# Substitutions in an antibody against glycine cleavage system H protein

The starting design is an antibody Fv modelled against a patch of strands and loops on a bacterial glycine cleavage system H protein.

Target: MSDKKINYASDRKYAESHEWVKMEGDLAVIGISDYAQDQLGDVVFVELPAVGTTIEAGKAFGVVESVKAASDVFAPISGKVEAINEKLTTAPETVNKDSLGEGWFIKVRPSNSAEMNKLLDAATYQKKIEAGEIH

Starting design: VH: EVQLVQSGAEVKKPGASVKVSCKASGYTFVLYLIHWVRQAPGQGLEWIGGIYPKLGFAFYRRKFQGRVTMTADTSTSTVYMELSSLRSEDTAVYYCARMNRRIGNSTDYWGQGTLVTVSS VL: DVQVTQSPSSLSASVGDRVTITCRSSQSLSPQRLRQRFSWYLHKPGKAPQLLIYEASKRASGVPDRFSGSGSGTDFTLTISSLQPEDFATYYCQQRDGFRLTFGQGTKVEIK

A model of the two together, with the target as the first chain:
């Protein structure tokens, strides 16, 4: 567990289950928040879907397992998986080192653009965490 | 080449402990989980637990919690499984096995097995 | 805890026969996620277990083409298309749940 200050990057949206979504062109890049990786501790295993898989908002698309626990990772939006971060299958600690950048999980072509509107901005996400309203 | 070489057969009395070693070679030891699996006579394969040597993190099947300890010595690339308070039903062949993340987190290499016999 | 039910417990077959062994998982996951977690092993007396199939359908290195795996829903199948004398062994399916492993009960394949 780290004493570092949590980075709530403002260039993306967040789910209450701690996944972030950042648009890069037509693709939504998805990963887990700096808060989530800090709570998990040392990540030892990441399970991601195959390219071409359809994911549905609110349903699990993968697993992150740490020395403390195994956690499902939930889709913040619906769409088709266009890429996965292959690095995480061989170097899962990348999630701890850079959850907001190199530790991205999947890239998805969204099927329902309105789903982005249900996600939290960084300020709201941070406020809910600090108030104890989520995790 | 990847190899897992286990310590030799053991004969123990009920109530004793046994410590089985598994020496790894041919790969970067600390980066791979090692599982322990046993097979009692006439029985199927039974998972006992495992260890991640990089972190010294061990995890056990609930059935064995309190009687098993797994450790790793990174200087010798060796994992150990110690089972205490032995009973006759602990008579089995004990295997170590490496989890390989590149082949679906399956166990691709196994040790040769160590027969542990518990008899009065 | 995950339970895996394997059948049959034993079977007798002749060289050249097609052999099918099944496993069912108790875990409720999407089929794609469940397939990622399923493997098959061969075990002969006096030898270490040998990985045959991983991710439900992928053959491990050096495994002959006569071995194939498939899955539908929570049901998984190992097929040996033409049984050979060296295929006399006990076969185990195995499901992974994170680090935790669950083996099926085993299927002993005996030559008639």
């Amino acid at each position: 567990m780290s004493d570092k200050k949590i980075n709530y990057a403002s260039d993306r949206k967040y789910a209450e289950s701690h996944e972030w979504v950042k648009m890069e062109g037509d693709l939504a890049v998805i990963g887990i928040s700096d808060y989530a990786q800090d709570q998990l501790g040392d990540v030892v295993f990441v399970e991601l879907p195959a390219v071409g898989t359809t994911i549905e908002a609110g349903k699990a698309f993968g697993v992150v397992e740490s020395v403390k626990a195994a956690s499902d990772v939930f889709a913040p939006i619906s769409g088709k998986v266009e890429a996965i971060n292959e690095k995480l299958t061989t170097a899962p600690e990348t999630v701890n080192k850079d959850s907001l950048g190199e530790g991205w999980f999947i890239k998805v072509r969204p099927s329902n653009s309105a789903e982005m509107n249900k996600l939290l901005d960084a300020a709201t996400y941070q406020k809910k965490i600090e108030a104890g309203e989520i995790h | 080449e990847v190899q897992l070489v286990q310590s030799g057969a053991e004969v123990k009395k009920p109530g004793a402990s046994v410590k089985v070693s598994c020496k790894a070679s041919g790969y970067t030891f600390v980066l791979y989980l090692i599982h322990w699996v046993r097979q009692a006579p006439g029985q199927g394969l039974e998972w006992i637990g495992g260890i991640y040597p990089k972190l010294g993190f061990a995890f056990y099947r609930r059935k064995f919690q309190g009687r098993v300890t797994m450790t790793a010595d990174t200087s010798t690339s060796t994992v150990y499984m110690e089972l205490s308070s032995l009973r006759s039903e602990d008579t089995a062949v004990y295997y170590c096995a490496r989890m390989n993340r590149r082949i679906g987190n399956s166990t691709d290499y196994w040790g040769q097995g160590t027969l542990v016999t518990v008899s009065s | 805890d995950v339970q895996v039910t394997q059948s049959p417990s034993s079977l007798s077959a002749s060289v050249g026969d097609r052999v099918t062994i099944t496993c069912r998982s108790s875990q409720s996951l999407s089929p794609q996620r469940l397939r990622q977690r399923f493997s098959w092993y061969l075990h002969k007396p006096g030898k270490a277990p040998q990985l045959l199939i991983y991710e439900a359908s992928k053959r491990a290195s050096g495994v002959p083409d006569r071995f194939s795996g498939s899955g539908s829903g929570t049901d998984f199948t190992l097929t040996i298309s033409s049984l050979q004398p060296e295929d006399f062994a006990t076969y185990y399916c195995q499901q992974r749940d994170g680090f935790r492993l669950t083996f099926g009960q085993g299927t002993k394949v005996e030559i008639k």

All structures and binding outcomes here are computed, not measured. HC and LC mark the antibody's heavy and light chains, and numbering is sequential along each chain shown.

At the start, HC Y52 rests against target V44, HC F57 against target V67 and HC N105 against target F45. HC R101 hydrogen-bonds to the backbone of target V44, and LC F99 covers target V44, F45 and E65. LC R37 and LC R96 form salt bridges with target E47, as LC R33 does with target D72. Each variant is built on the incumbent, the best design so far, and compared with it.

## Heavy-chain loops and CDR-L1

Problem: What do HC F57→T and HC R102→S do together?

Solution: The variant scores far below the incumbent. HC F57, in CDR-H2, originally lies against target V67, while HC R102, in CDR-H3, only grazes target T90. The variant cannot be placed reliably, so its contacts are unknown. Lost aromatic surface is a plausible cause, but the pair isolates neither substitution.

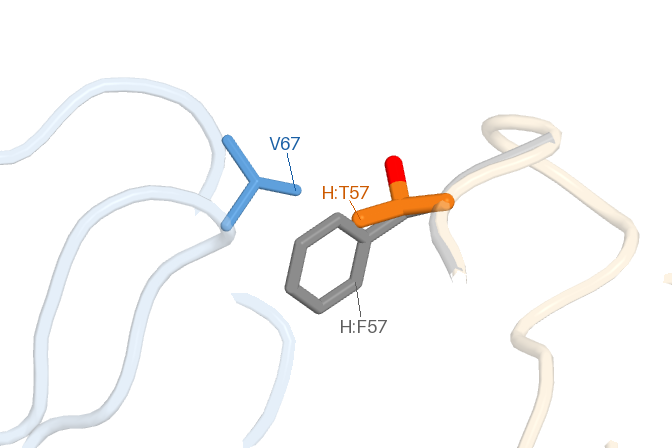
HC F57→T beside target V67, with the variant laid onto the incumbent's pose, the old side chain gray, the new one orange and the target blue. The close-ups each come from a single predicted structure, whose polar contacts are dashed; the text follows the consensus of the predictions, so the two can differ.

Problem: How does LC Q32→N fare in CDR-L1?

Solution: It is a poorer predicted binder. Glutamine only brushes target P49, A50 and T53, and asparagine keeps the amide on a shorter side chain, yet no dependable pose emerges. Such faint contacts do not explain the result.

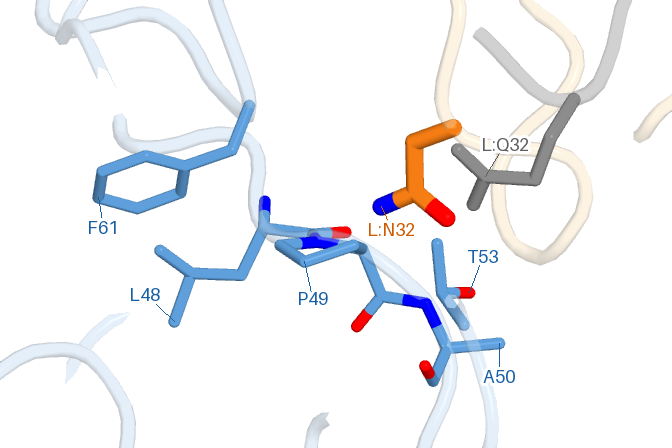
LC Q32→N, laid onto the incumbent's pose, near target P49, A50 and T53.

Problem: What happens next door with LC R33→F?

Solution: The variant comes out behind in the prediction. Arginine pairs with target D72, a salt bridge that uncharged phenylalanine cannot make. That loss probably matters, although the new binding arrangement is uncertain.

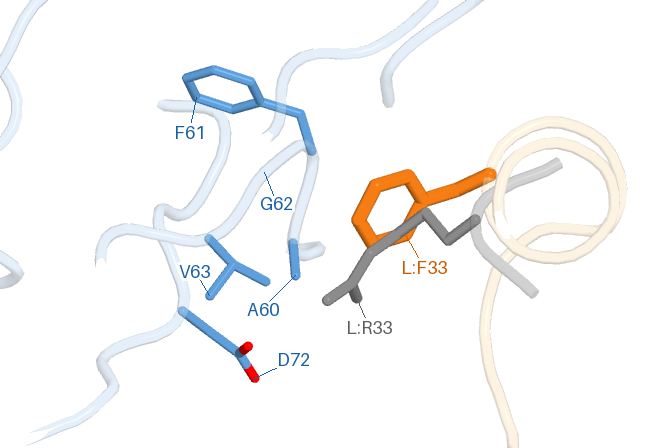
LC R33→F with target F61, G62 and D72.

Problem: What is the effect of HC F57→V alone?

Solution: By the model, this variant is far less likely to bind. The original ring meets target V67, whereas the valine variant has no trustworthy pose. Valine is also hydrophobic, which suggests that this position needs the ring's size or shape.

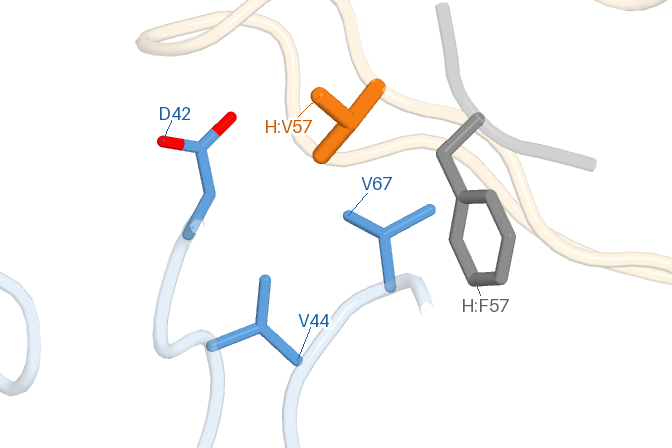
HC F57→V with target D42, V44 and V67.

Problem: How does HC L33→F, in CDR-H1, compare?

Solution: It scores above the starting design and becomes the incumbent. Leucine makes no consistent contact with the target, but phenylalanine reaches target V44. The larger ring probably buries more of this nonpolar strand residue.

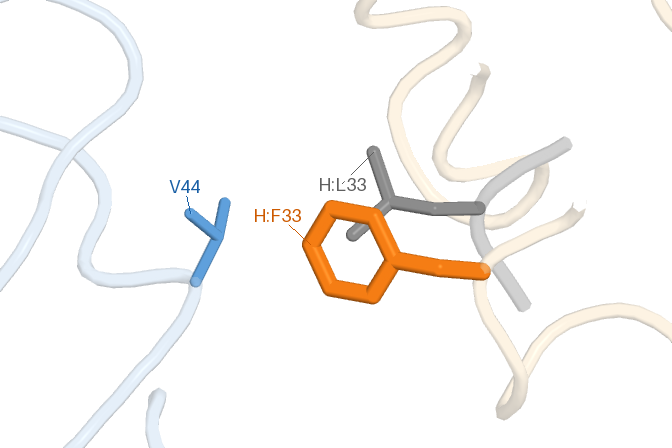
HC L33→F beside target V44.

## Around CDR-H3 and CDR-L3

Problem: What follows from HC R101→K in CDR-H3?

Solution: The variant is inferior by the score. Both side chains touch target T89, and the hydrogen bond to the backbone of target V44 survives, but lysine loses the contact with target P92. With charge unchanged, arginine's broad, flat end appears to fit better against these helical residues.

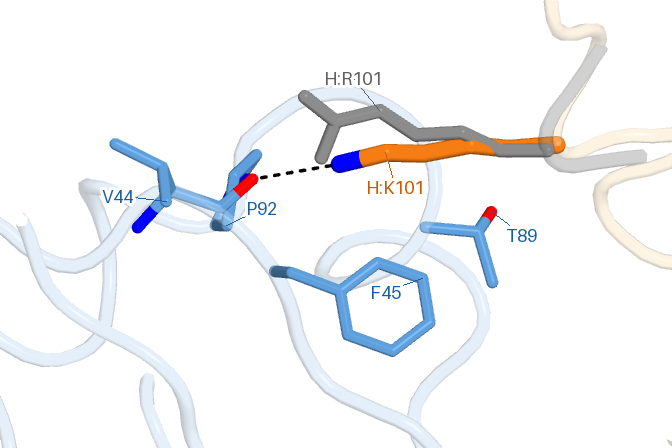
HC R101→K among target V44, T89 and P92.

Problem: Where do HC L31→D and HC R102→L leave the design?

Solution: It comes out ahead in the prediction, and both substitutions are carried forward. HC L102 settles against target T90, where arginine only skims target T89 and T90. In CDR-H1, HC D31 gives up leucine's faint touch on target T90. Leucine at HC 102 may suit the threonine's methyl group, but neither substitution can be credited separately.

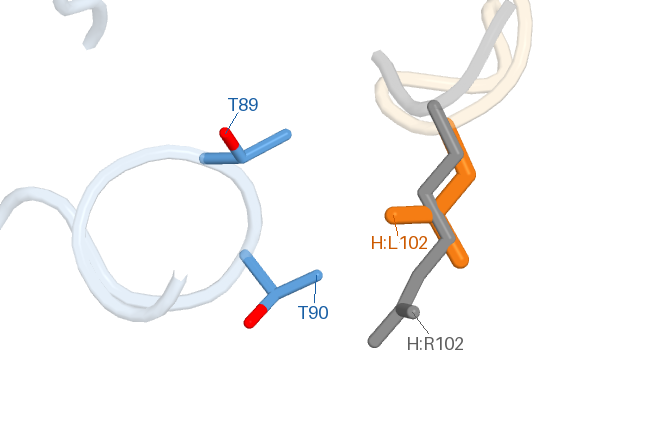
HC R102→L beside target T89 and T90.

Problem: What does LC F99→I do in CDR-L3?

Solution: It gives a better predicted binder, which takes over as the incumbent. In the preceding design, phenylalanine lies against target V44 and E65; isoleucine lies against target F45 and E65. With HC F33 already covering target V44, a compact branched side chain may be more useful beside the target's aromatic ring.

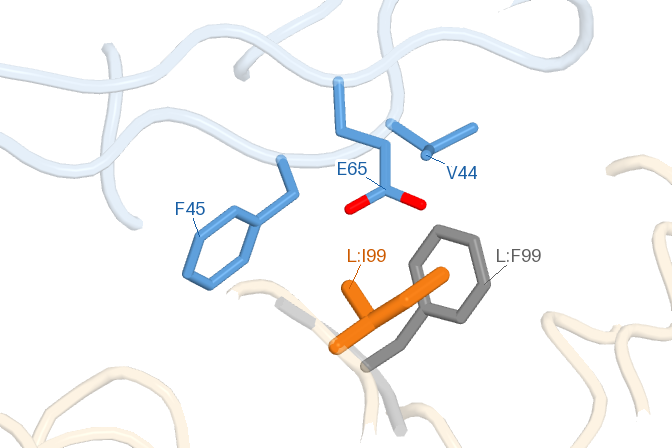
LC F99→I with target V44, F45 and E65.

Problem: How do LC Q36→K and LC G98→F fare as a pair?

Solution: They fall far behind the incumbent in the prediction. In CDR-L1, glutamine's hydrogen bond to the backbone of target L48 gives way to lysine's glancing contact with target E47 and L48. In CDR-L3, glycine hardly meets target F45 and E65, while phenylalanine presses against target E65, S66 and V67. The lost bond, strain from replacing a flexible glycine, or both may outweigh the added contact.

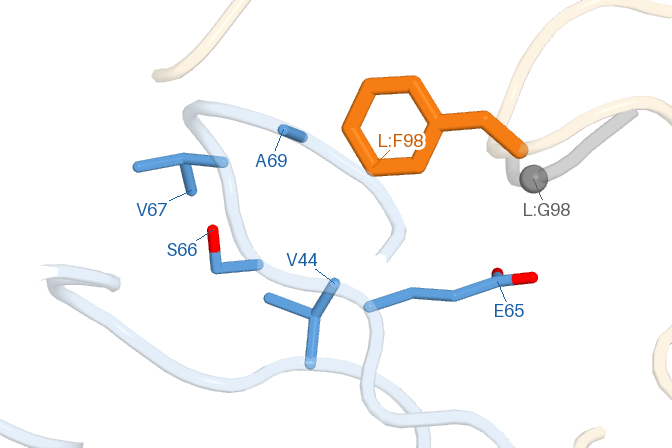
LC G98→F near target E65, S66 and V67, with the old binder laid onto the new pose.

## CDR-L1, CDR-H2 and the loops between them

Problem: How does LC Q32→N behave in the current incumbent?

Solution: This time the variant scores far below its parent. Glutamine again only skirts target P49, A50 and T53, and asparagine again leaves the pose unresolved. An effect on loop shape is possible, but the contacts offer no explanation.

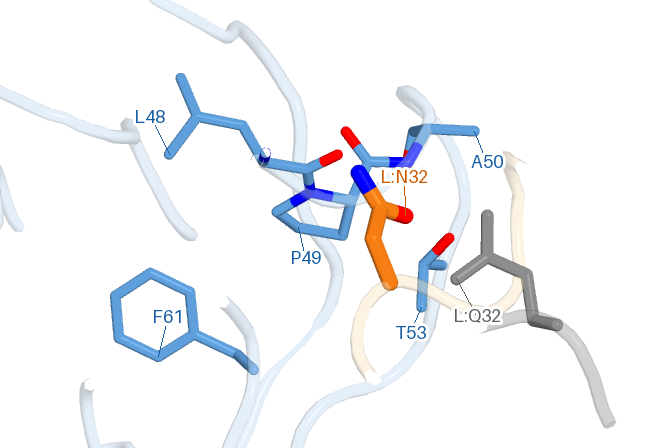
LC Q32→N, superposed on the incumbent's pose, beside target P49, A50 and T53.

Problem: What does HC F57→V do in this background?

Solution: It makes a poorer predicted binder. Phenylalanine now spans target V44 and V67, whereas valine reaches only V67. Elsewhere, HC F59 gains contact with target V44, and LC I99 trades its packing against target E65 for a backbone hydrogen bond. These adjustments apparently do not make up for the ring.

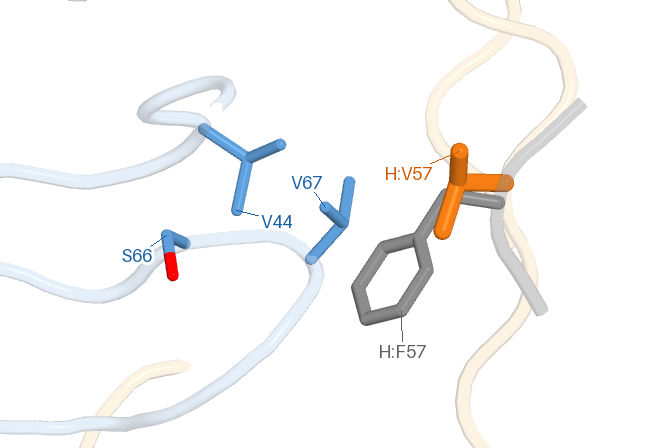
HC F57→V with target V44, S66 and V67.

Problem: What comes of combining LC R33→Y with LC G98→L?

Solution: The combination is far inferior by the score. Tyrosine gives up the salt bridge with target D72, instead leaning on target F61 and hydrogen-bonding to the backbone of target F61 and G62. LC L98 meets target V63, replacing glycine's slight contact with target F45 and E65, and HC R101 gains a hydrogen bond to the backbone of target T89. The lost charge pair and the replaced glycine are both plausible causes.

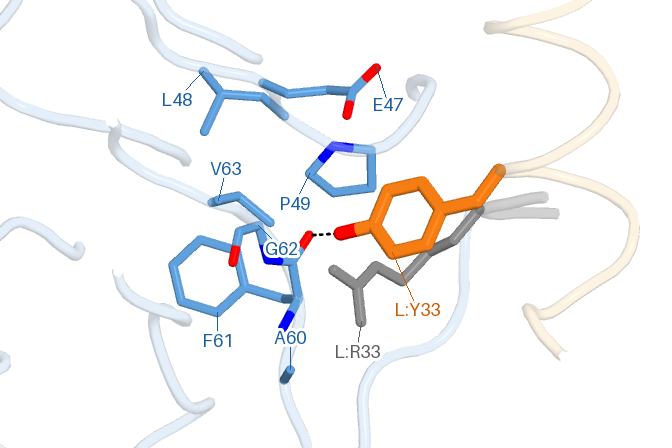
LC R33→Y near target E47, F61 and G62.

Problem: How does LC R33→F alone compare with this incumbent?

Solution: The model rates it less likely to bind. The ring lies against target E47, F61 and G62, but the salt bridge with target D72 is gone. Nonpolar contact seems a poor exchange for a positive charge on this acidic surface.

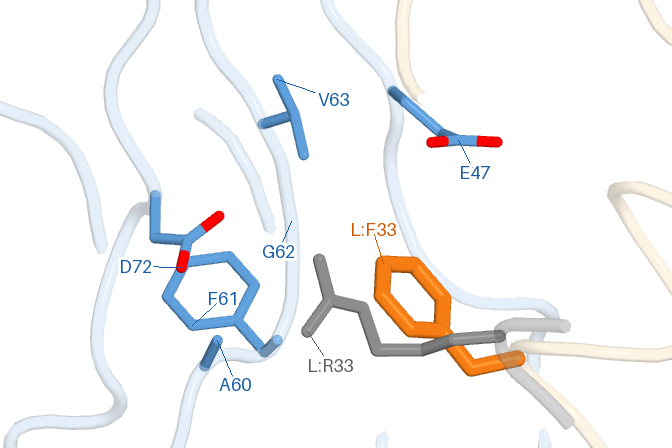
LC R33→F among target E47, F61, G62 and D72.

Problem: What is the result of HC N105→V with LC R33→I?

Solution: The variant scores below the incumbent. In CDR-H3, valine rests on target F45 just as asparagine does. Isoleucine loses the salt bridge with target D72 and finds no lasting contact in its place. That is the likelier cause, given the other substitutions at LC 33, though valine's own effect is unknown.

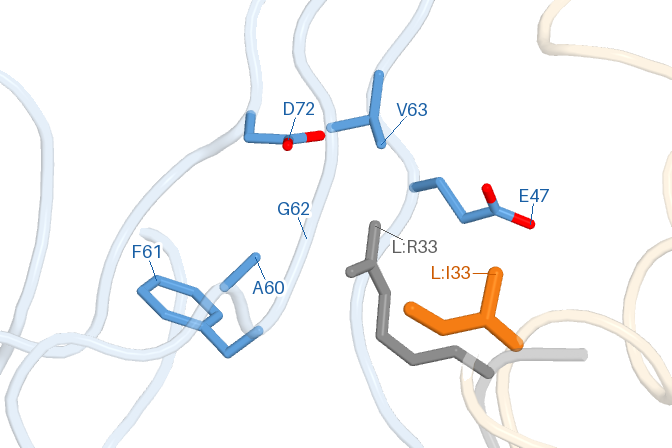
LC R33→I with target E47, F61 and D72.

## The whole interface

The best design overall carries HC L31→D, HC L33→F, HC R102→L and LC F99→I. It is a far better predicted binder than the start, and its interface is modelled with confidence.

Final design: VH: EVQLVQSGAEVKKPGASVKVSCKASGYTFVDYFIHWVRQAPGQGLEWIGGIYPKLGFAFYRRKFQGRVTMTADTSTSTVYMELSSLRSEDTAVYYCARMNRLIGNSTDYWGQGTLVTVSS VL: DVQVTQSPSSLSASVGDRVTITCRSSQSLSPQRLRQRFSWYLHKPGKAPQLLIYEASKRASGVPDRFSGSGSGTDFTLTISSLQPEDFATYYCQQRDGIRLTFGQGTKVEIK

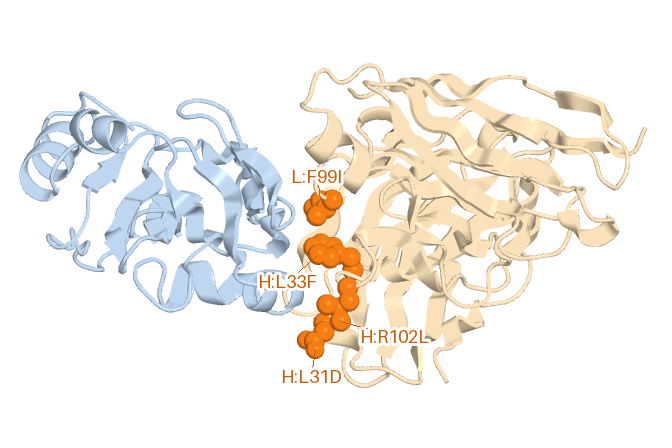
The final complex, with the target pale blue, the binder pale orange and the side chains that differ from the start as orange spheres.

The predictions favor close nonpolar cover over target V44, F45 and V67. That means phenylalanine at HC 33 and HC 57, alongside HC Y52, and the smaller isoleucine at LC 99, which joins HC M99 and HC N105 on target F45. Leucine at HC 102, against target T90, is favored in combination with aspartate at HC 31.

Around this patch, they favor arginines facing the target's acids: LC R33 with target D72, LC R37 and LC R96 with target E47, and LC R100 with target E65. Of these, only LC 33 is probed by substitution. Arginine is also preferred to lysine at HC 101, and glutamine to asparagine at LC 32.

The predictions argue against shrinking HC F57 or removing the charge at LC 33, even when new contacts appear. Keeping LC Q36 for its backbone hydrogen bond and avoiding bulk at LC G98 also look prudent, though that evidence comes only from paired substitutions.